# Editing an antibody against YoeB

The target was the putative bacterial mRNA interferase YoeB.

Target sequence: MALKAPDGKSTRDAVLAPQCLRDLEYWTRTKPKRARRVFKLVRSTLRDPFDGLGKPEPLRGEFAGSWSRRIDGEHRLIYRVTATRVYFLSARDHY

Starting antibody Fv, with heavy and light chains each numbered sequentially: VH: EVKLVESGGGLVQPGGSLTLSCATSGFTVSDYYMYWVRQTPEKRLEWVAYIDGGYKSKYYSDAVKGRFTISRDNAKNTLFLQMSRLKSEDTAVYYCARVTDWGFEYWGQGTSVTVSS VL: DVVMTQTPLSLPVSLGDQASISCRSSQSSVNKLVGNLLHWYLQKPGQSPKLLIYKVSNRFSGVPDRFSGSGSGTDFTLKISRVEAEDLGVYFCSQQLGGPFVTFGGGTKLEIK

The predicted pose of the binder on its target:
Amino acid sequence: MALKAPDGKSTRDAVLAPQCLRDLEYWTRTKPKRARRVFKLVRSTLRDPFDGLGKPEPLRGEFAGSWSRRIDGEHRLIYRVTATRVYFLSARDHY
Amino acid sequence: EVKLVESGGGLVQPGGSLTLSCATSGFTVSDYYMYWVRQTPEKRLEWVAYIDGGYKSKYYSDAVKGRFTISRDNAKNTLFLQMSRLKSEDTAVYYCARVTDWGFEYWGQGTSVTVSS
Amino acid sequence: DVVMTQTPLSLPVSLGDQASISCRSSQSSVNKLVGNLLHWYLQKPGQSPKLLIYKVSNRFSGVPDRFSGSGSGTDFTLKISRVEAEDLGVYFCSQQLGGPFVTFGGGTKLEIK
Repeated sequence: MALKAPDGKSTRDAVLAPQCLRDLEYWTRTKPKRARRVFKLVRSTLRDPFDGLGKPEPLRGEFAGSWSRRIDGEHRLIYRVTATRVYFLSARDHY
Repeated sequence: EVKLVESGGGLVQPGGSLTLSCATSGFTVSDYYMYWVRQTPEKRLEWVAYIDGGYKSKYYSDAVKGRFTISRDNAKNTLFLQMSRLKSEDTAVYYCARVTDWGFEYWGQGTSVTVSS
Repeated sequence: DVVMTQTPLSLPVSLGDQASISCRSSQSSVNKLVGNLLHWYLQKPGQSPKLLIYKVSNRFSGVPDRFSGSGSGTDFTLKISRVEAEDLGVYFCSQQLGGPFVTFGGGTKLEIK
């Protein structure tokens, strides 16, 4: 069942995959500005998983069903969307 | 009781326009993720358009992108599909449906659209 | 693009028979964390589709236990242990591919011999 936000807007819960958590930890230690960028992308994704920051685009081929947003440069935030949740899968490297 | 009722279908010439409506009751339409799904004369099911509950994001299948517009009127609890530049390939029964992580839980009864010279 | 292929296209049965319907996707299913959003629908004559099985093997509310779903990877099966008259109609599988994207199989008509 999709959850309704108290202010009348639909929101989704965020779920961090273990790899995404490791990527965020890596960025907080090595490139804090990149870590902050990833958090901005996460907030943008929870607000609207299909539009907003980082040029969201659906992936094709073997990654079909996942979406990508650009982190500043060569790295991507990879995620999947269901009716009630956004699963953030990774935040480092791109294919 | 959750209820969805489509209307506005009919016979239209190629290149024509038509607007479908989905009157909903038993839930607030803006709280849910809603789809239009169509069933072709060959009985194939195809998703057409999607609207996000709270953030009004809209997405379209490649077959209809640029020609169809999904929208809703929250005060009337009604979902719409504006169709333009209709083609024979758009001939189908059009359903509105409410969606969860468990798929399409509730479907309307459908409204028929025929695009024919 | 992901394609869902159902077999058979038509399945004639006698009432009380066991029935088995196959659904195959053109590529492997999705992420372990998300699960597999493969669902089954039944469209009885003159009606809209109704949700039957969600996420491969879970029966939707009110669905009799003679219906079961199974499968993994690219291959999925719906079984009906003892077909009743109310089970006749067209069965569709679907794969929800994250975000707004969904693909349906071509359907399998369950009908009397």

Every structure and every effect on binding described here came from a computer prediction, not a measurement.

## 1. Heavy Y55->D and heavy W102->T

Given heavy Y55->D and W102->T, the variant was expected to roughly equal the incumbent, here the starting design, in binding the target. In CDR-H2, Y55 had rested against target T11 and R47, whereas aspartate only grazed K9 and R47. In CDR-H3, threonine lost the tryptophan's faint touch on target M1, and heavy D101 stopped packing against target A83. These contacts seemed dispensable, but neither edit was kept.

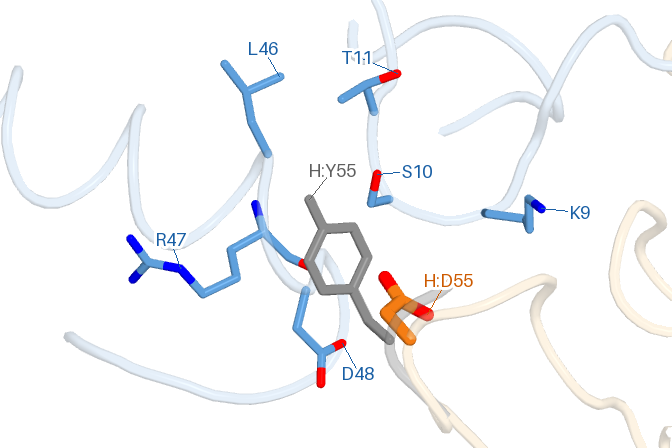
Heavy Y55->D near target K9, T11 and R47, with the old side chain gray, the new one orange and target residues blue. The close-ups each come from a single predicted structure, whose polar contacts are dashed; the description keeps to bonds found in a majority of the models.

## 2. Heavy G54->P and light G99->L

With heavy G54->P and light G99->L, the variant looked like a better binder in the prediction and became the incumbent. Leucine in CDR-L3 kept the glycine's backbone hydrogen bond to target V81, added one to W67, and packed against F50, V81 and T82. Proline in CDR-H2 traded a brush with target S10 for packing on A5, while light L97 gained a backbone hydrogen bond to target R80. Covering a largely hydrophobic patch with leucine plausibly helped, though the edits shared the result.

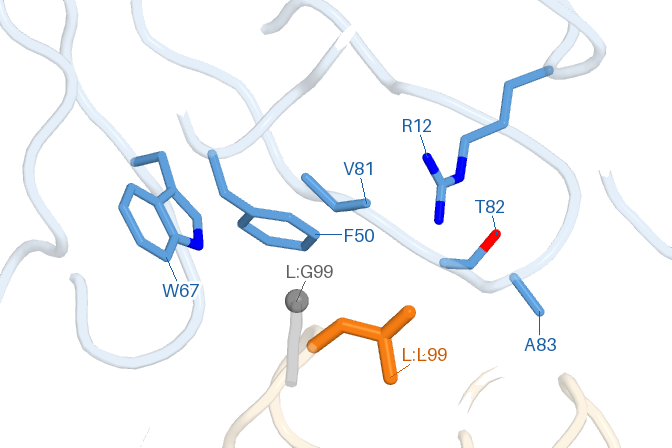
Light G99->L beside target F50, W67, V81 and T82.

## 3. Light V34->I

Following light V34->I, the target was predicted to be bound about as well as by the incumbent. Both side chains lay against target R80 and Y87 from CDR-L1. The extra carbon found no new partner, and valine stayed.

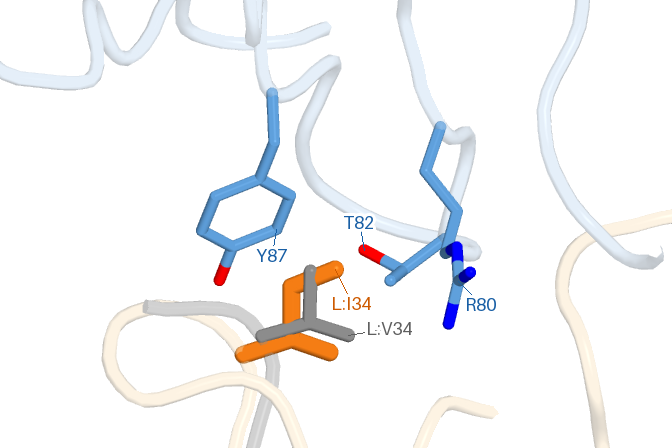
Light V34->I beside target R80, T82 and Y87.

## 4. Heavy V99->L

Given heavy V99->L, the variant was expected to surpass the incumbent, and it took over. Neither residue at this CDR-H3 position made lasting contact with the target, but light L37 now packed against target T82. The longer side chain may have acted indirectly, by adjusting how the loops sat together.

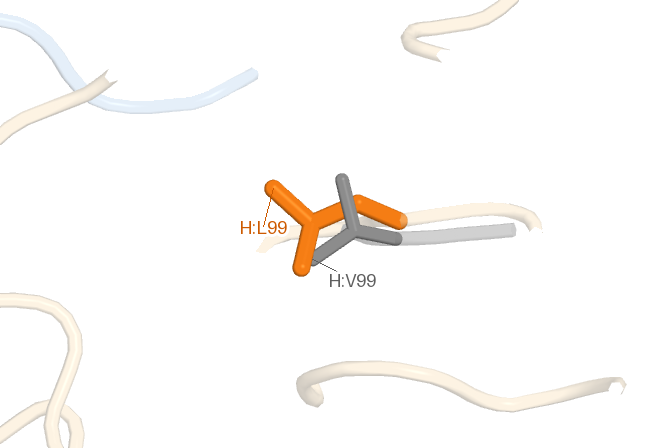
Heavy V99->L, with no target residue close enough to draw.

## 5. Light N31->H and light L97->G

The variant with light N31->H and L97->G looked like a better binder in the model, and both edits were carried forward. In the incumbent, CDR-L1's N31 only skimmed target L89, whereas histidine packed against both L89 and R80, perhaps because a flat ring offers more surface. Glycine in CDR-L3 preserved the backbone hydrogen bond to target R80, which needs no side chain. Neither edit was tested alone.

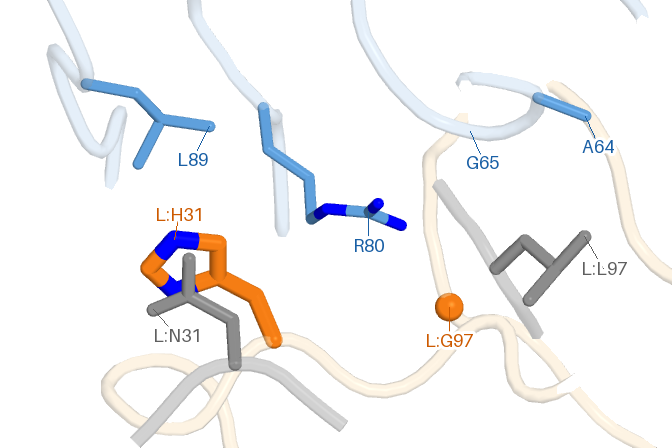
Light N31->H and L97->G near target A64, G65, R80 and L89.

## 6. Heavy Y33->F and light R59->D

Following heavy Y33->F and light R59->D, predicted binding was about level with the incumbent's, so neither was adopted. Phenylalanine in CDR-H1 still packed against target R12 and A83 but, lacking a hydroxyl, lost the hydrogen bond to the A83 backbone. That bond appeared to matter little. The charge reversal in CDR-L2 had no steady target partner before or after.

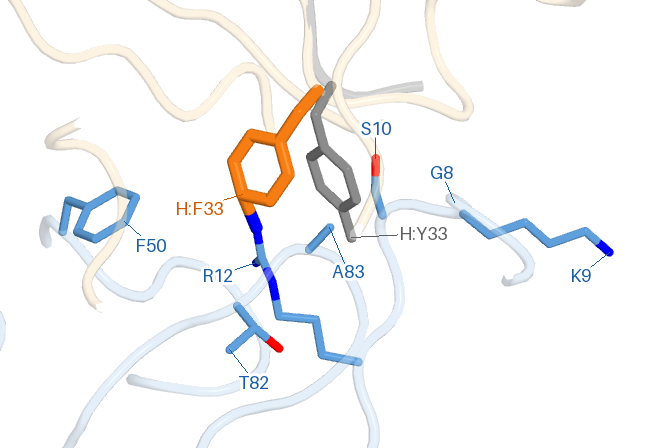
Heavy Y33->F near target R12 and A83.

## 7. Light L99->G

Given light L99->G, the variant was expected to fall far short of the incumbent, and the edit was rejected. Leucine had packed against target V81, T82 and A83, with backbone hydrogen bonds to W67 and V81. With glycine, the antibody could no longer be placed reliably on the target. The starting design had carried glycine here, but this one apparently depended on leucine to fill the site and perhaps steady the loop.

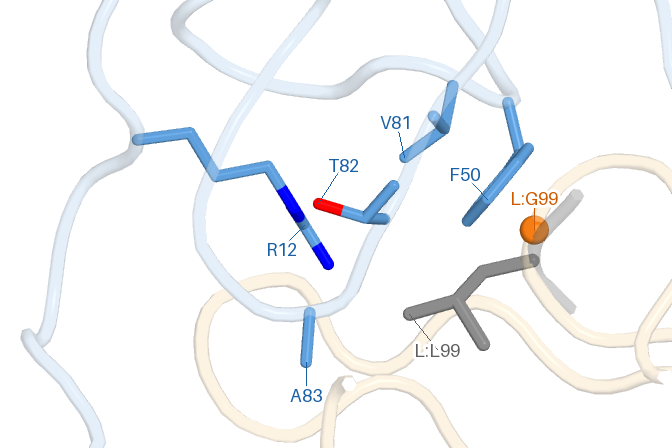
Light L99->G beside target V81, T82 and A83.

## 8. Heavy Y50->W and heavy P54->V

With heavy Y50->W and P54->V, the computed complex looked neither better nor worse, and the incumbent stood. Tryptophan in CDR-H2 kept the packing on target F50 but lost tyrosine's hydrogen bond to R12, and heavy Y33 lost its bond to target A83. Valine, like proline, just brushed target S10. New contacts may have compensated: heavy D31 formed a salt bridge with target K9, heavy Y32 packed against that lysine, and heavy T100 met target G8.

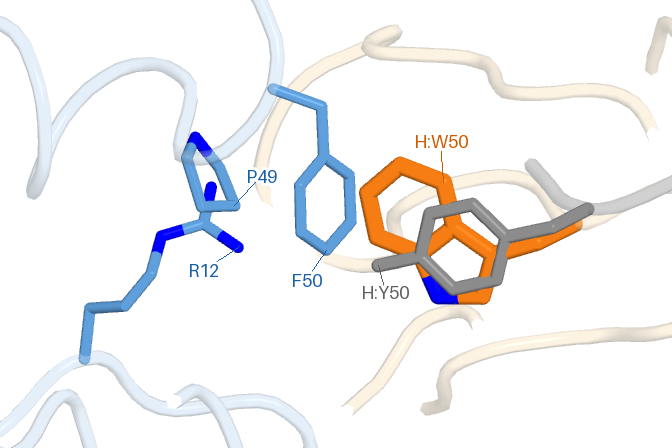
Heavy Y50->W beside target R12, P49 and F50.

## 9. Light V34->I

Following light V34->I, now on a newer incumbent, the target was again predicted to be bound about equally well. Isoleucine covered target R80 and Y87 just as valine did, suggesting that either branched hydrophobic residue sufficed. Valine remained.

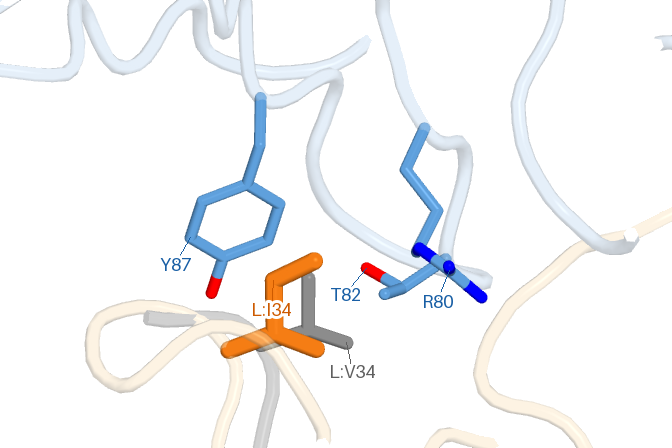
Light V34->I next to target R80, T82 and Y87.

## 10. Heavy Y50->R

Given heavy Y50->R, the variant was expected to bind less well than the incumbent and was dropped. Arginine still reached target F50, but the hydrogen bond to R12 disappeared, as did heavy Y33's bond to target A83. The tryptophan variant had lost both bonds without a net penalty, so likelier culprits were the missing aromatic ring or a positive charge placed near target R12.

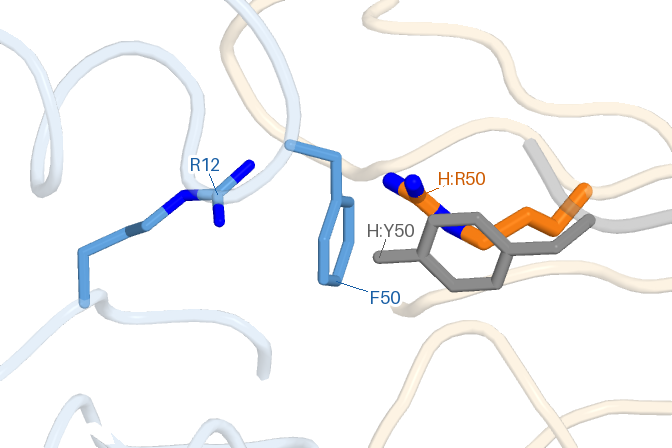
Heavy Y50->R beside target R12 and F50.

## 11. Heavy W102->M and light Y54->V

The variant with heavy W102->M and light Y54->V looked, by prediction, no better or worse than the incumbent. Neither original residue had a steady hold on the target. Methionine packed against target L3 and P6, and the framework valine grazed L3. Touching this possibly mobile N-terminal stretch brought no evident benefit, and neither edit was kept.

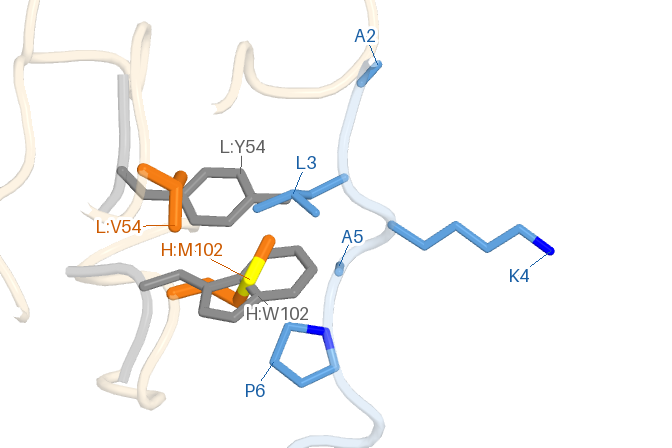
Heavy W102->M and light Y54->V near target L3 and P6.

## 12. Light S29->D and light L99->G

Following light S29->D and L99->G, the target was predicted to be bound far worse than by the incumbent. S29 in CDR-L1 had made a backbone hydrogen bond to target R80, and L99 had sat against target V81 through A83. The variant had no dependable pose and was discarded. Since L99->G alone had done comparable damage, the result said little about the aspartate.

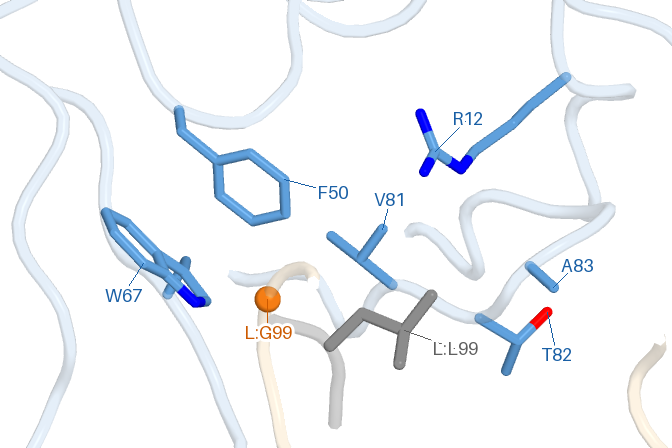
Light L99->G near target W67, V81, T82 and A83.

## 13. Heavy Y50->V and heavy S57->K

Given heavy Y50->V and S57->K, the variant was expected to fall short of the incumbent, and it was set aside. Valine, apparently too short, lost both target R12 and F50. Lysine in CDR-H2 replaced serine's hydrogen bond to target D48 with simple packing, forming no salt bridge despite the opposite charges. Heavy Y33 also lost its packing on target R12 and its bond to A83, and heavy D101 stopped packing on A83. Either edit could have contributed.

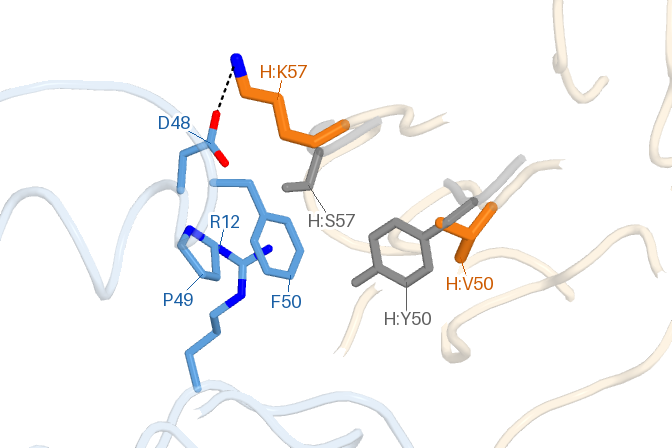
Heavy Y50->V and S57->K near target R12, D48 and F50.

## 14. Heavy Y33->V

The heavy Y33->V variant looked like a better binder in the model and became the incumbent. Valine kept the packing on target A83 while giving up R12 and the hydrogen bond to the A83 backbone. Heavy D101 gained a hydrogen bond to target T82, though it no longer packed against A83. A smaller side chain may have let the neighboring loops settle more comfortably.

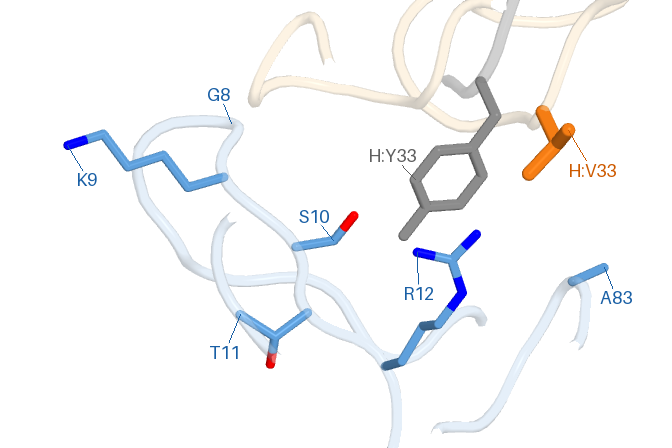
Heavy Y33->V near target R12 and A83.

## 15. Heavy P54->V and light L99->F

Following heavy P54->V and light L99->F, predicted binding was weaker than the incumbent's, so both were rejected. Proline had by now come to rest on target K9 and S10, and valine kept only K9. Phenylalanine added target F50 and A83 to leucine's packing partners but lost the backbone hydrogen bond to V81. The ring may have pushed the loop out of register, although the edits were not separated.

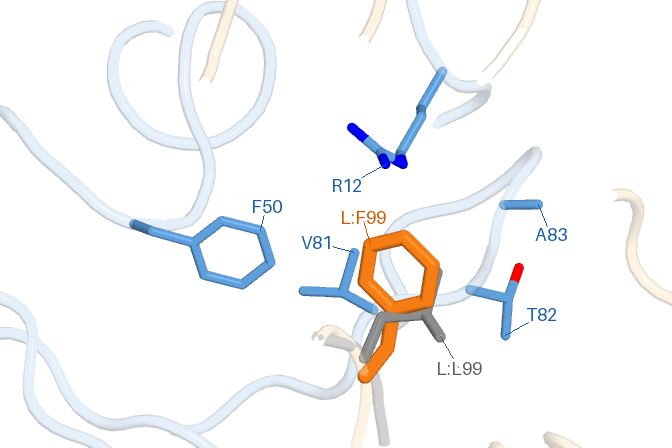
Light L99->F beside target F50, V81, T82 and A83.

## 16. Heavy D101->Y and light S29->Y

Given heavy D101->Y and light S29->Y, the variant was expected to fall far below the incumbent and was not kept. D101 in CDR-H3 had hydrogen-bonded to the target T82 and T84 side chains and to the backbone of A83 and T84, while S29's backbone had bonded to target R80. No trustworthy pose emerged for the variant. A bulky ring would struggle to replace a compact carboxylate in that polar network, but the light-chain edit could also have been responsible.

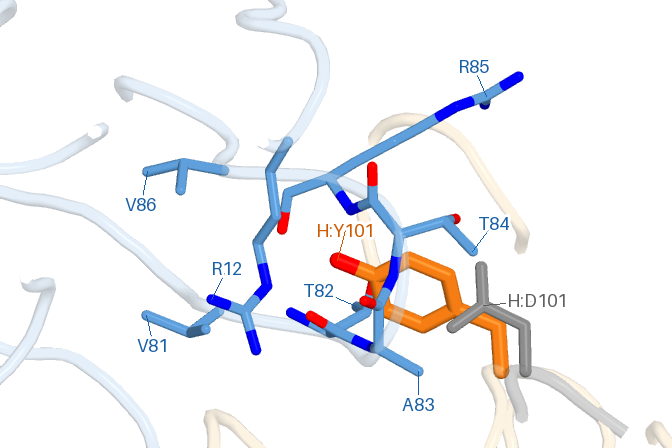
Heavy D101->Y near target T82, A83 and T84, with the variant laid onto the earlier design's pose.

## 17. Heavy V33->F

The heavy V33->F variant looked like a worse binder in the prediction, and valine stayed. Phenylalanine kept target A83 and regained packing on R12, yet the extra contact did not pay. With tyrosine also outdone by valine, this position seemed to prefer a small side chain over an aromatic ring.

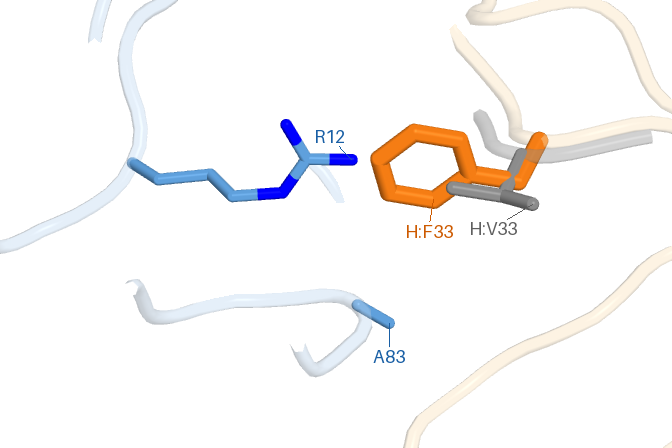
Heavy V33->F beside target R12 and A83.

## 18. Heavy D52->A and light N36->E

Following heavy D52->A and light N36->E, the target was predicted to be bound better than by the incumbent, and both edits were kept. Alanine in CDR-H2 gave up a salt bridge with target R12 and only grazed S10. However, the backbones of heavy D31 and G53 gained hydrogen bonds to target S10, and heavy Y32 packed against target G8. Trimming the aspartate may have let that target loop approach. Light position 36 in CDR-L1 had no steady target contact either way, but an indirect contribution remained possible.

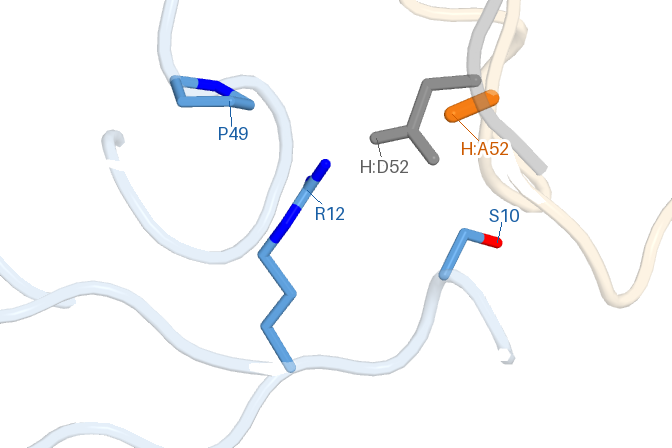
Heavy D52->A near target S10, R12 and P49.

## What the predictions favor against YoeB

That variant was the best overall, with a confidently modelled interface and far better predicted binding than the start. It carried heavy Y33->V, D52->A, G54->P and V99->L, plus light N31->H, N36->E, L97->G and G99->L.

Final sequence: VH: EVKLVESGGGLVQPGGSLTLSCATSGFTVSDYVMYWVRQTPEKRLEWVAYIAGPYKSKYYSDAVKGRFTISRDNAKNTLFLQMSRLKSEDTAVYYCARLTDWGFEYWGQGTSVTVSS VL: DVVMTQTPLSLPVSLGDQASISCRSSQSSVHKLVGELLHWYLQKPGQSPKLLIYKVSNRFSGVPDRFSGSGSGTDFTLKISRVEAEDLGVYFCSQQGGLPFVTFGGGTKLEIK

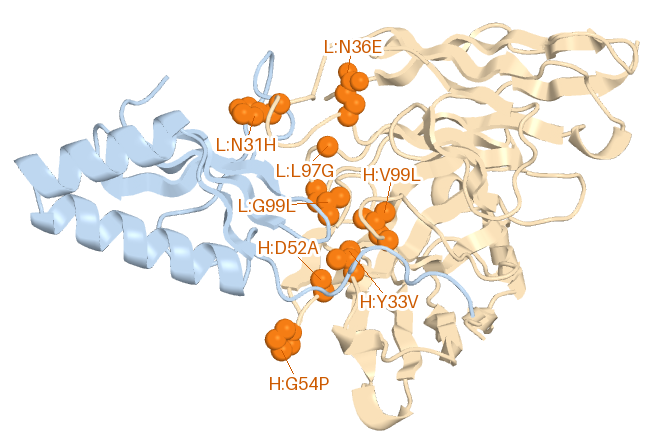
The whole final complex, with the target pale blue, the binder pale orange and side chains that differ from the start as orange spheres.

The predictions favored a binder built around target R80 through T84. Light 99 suited leucine, packing on target V81 and T82 with its backbone bonds intact, while heavy D101 supplied a compact hydrogen-bond acceptor for target T82 through T84. Valine at heavy 33 covered target A83, and valine or isoleucine at light 34 covered target R80 and Y87.

Around target F50, W67 and P58, the best design presented rings: heavy Y50 and Y59, and light P100 and F101. Of these, only heavy 50 was varied, and it appeared to need an aromatic residue. Heavy S57 hydrogen-bonded to target D48, and backbone bonds held target S10. Leucine at heavy 99 helped without any steady contact of its own.

The clearest things to avoid were glycine at light 99, arginine at heavy 50 and an aromatic ring at heavy 33. Paired edits also cast doubt on phenylalanine at light 99, tyrosine at heavy 101 and valine at heavy 50. Extra contacts with the target's N-terminus or R12 were no guarantee of better predicted binding.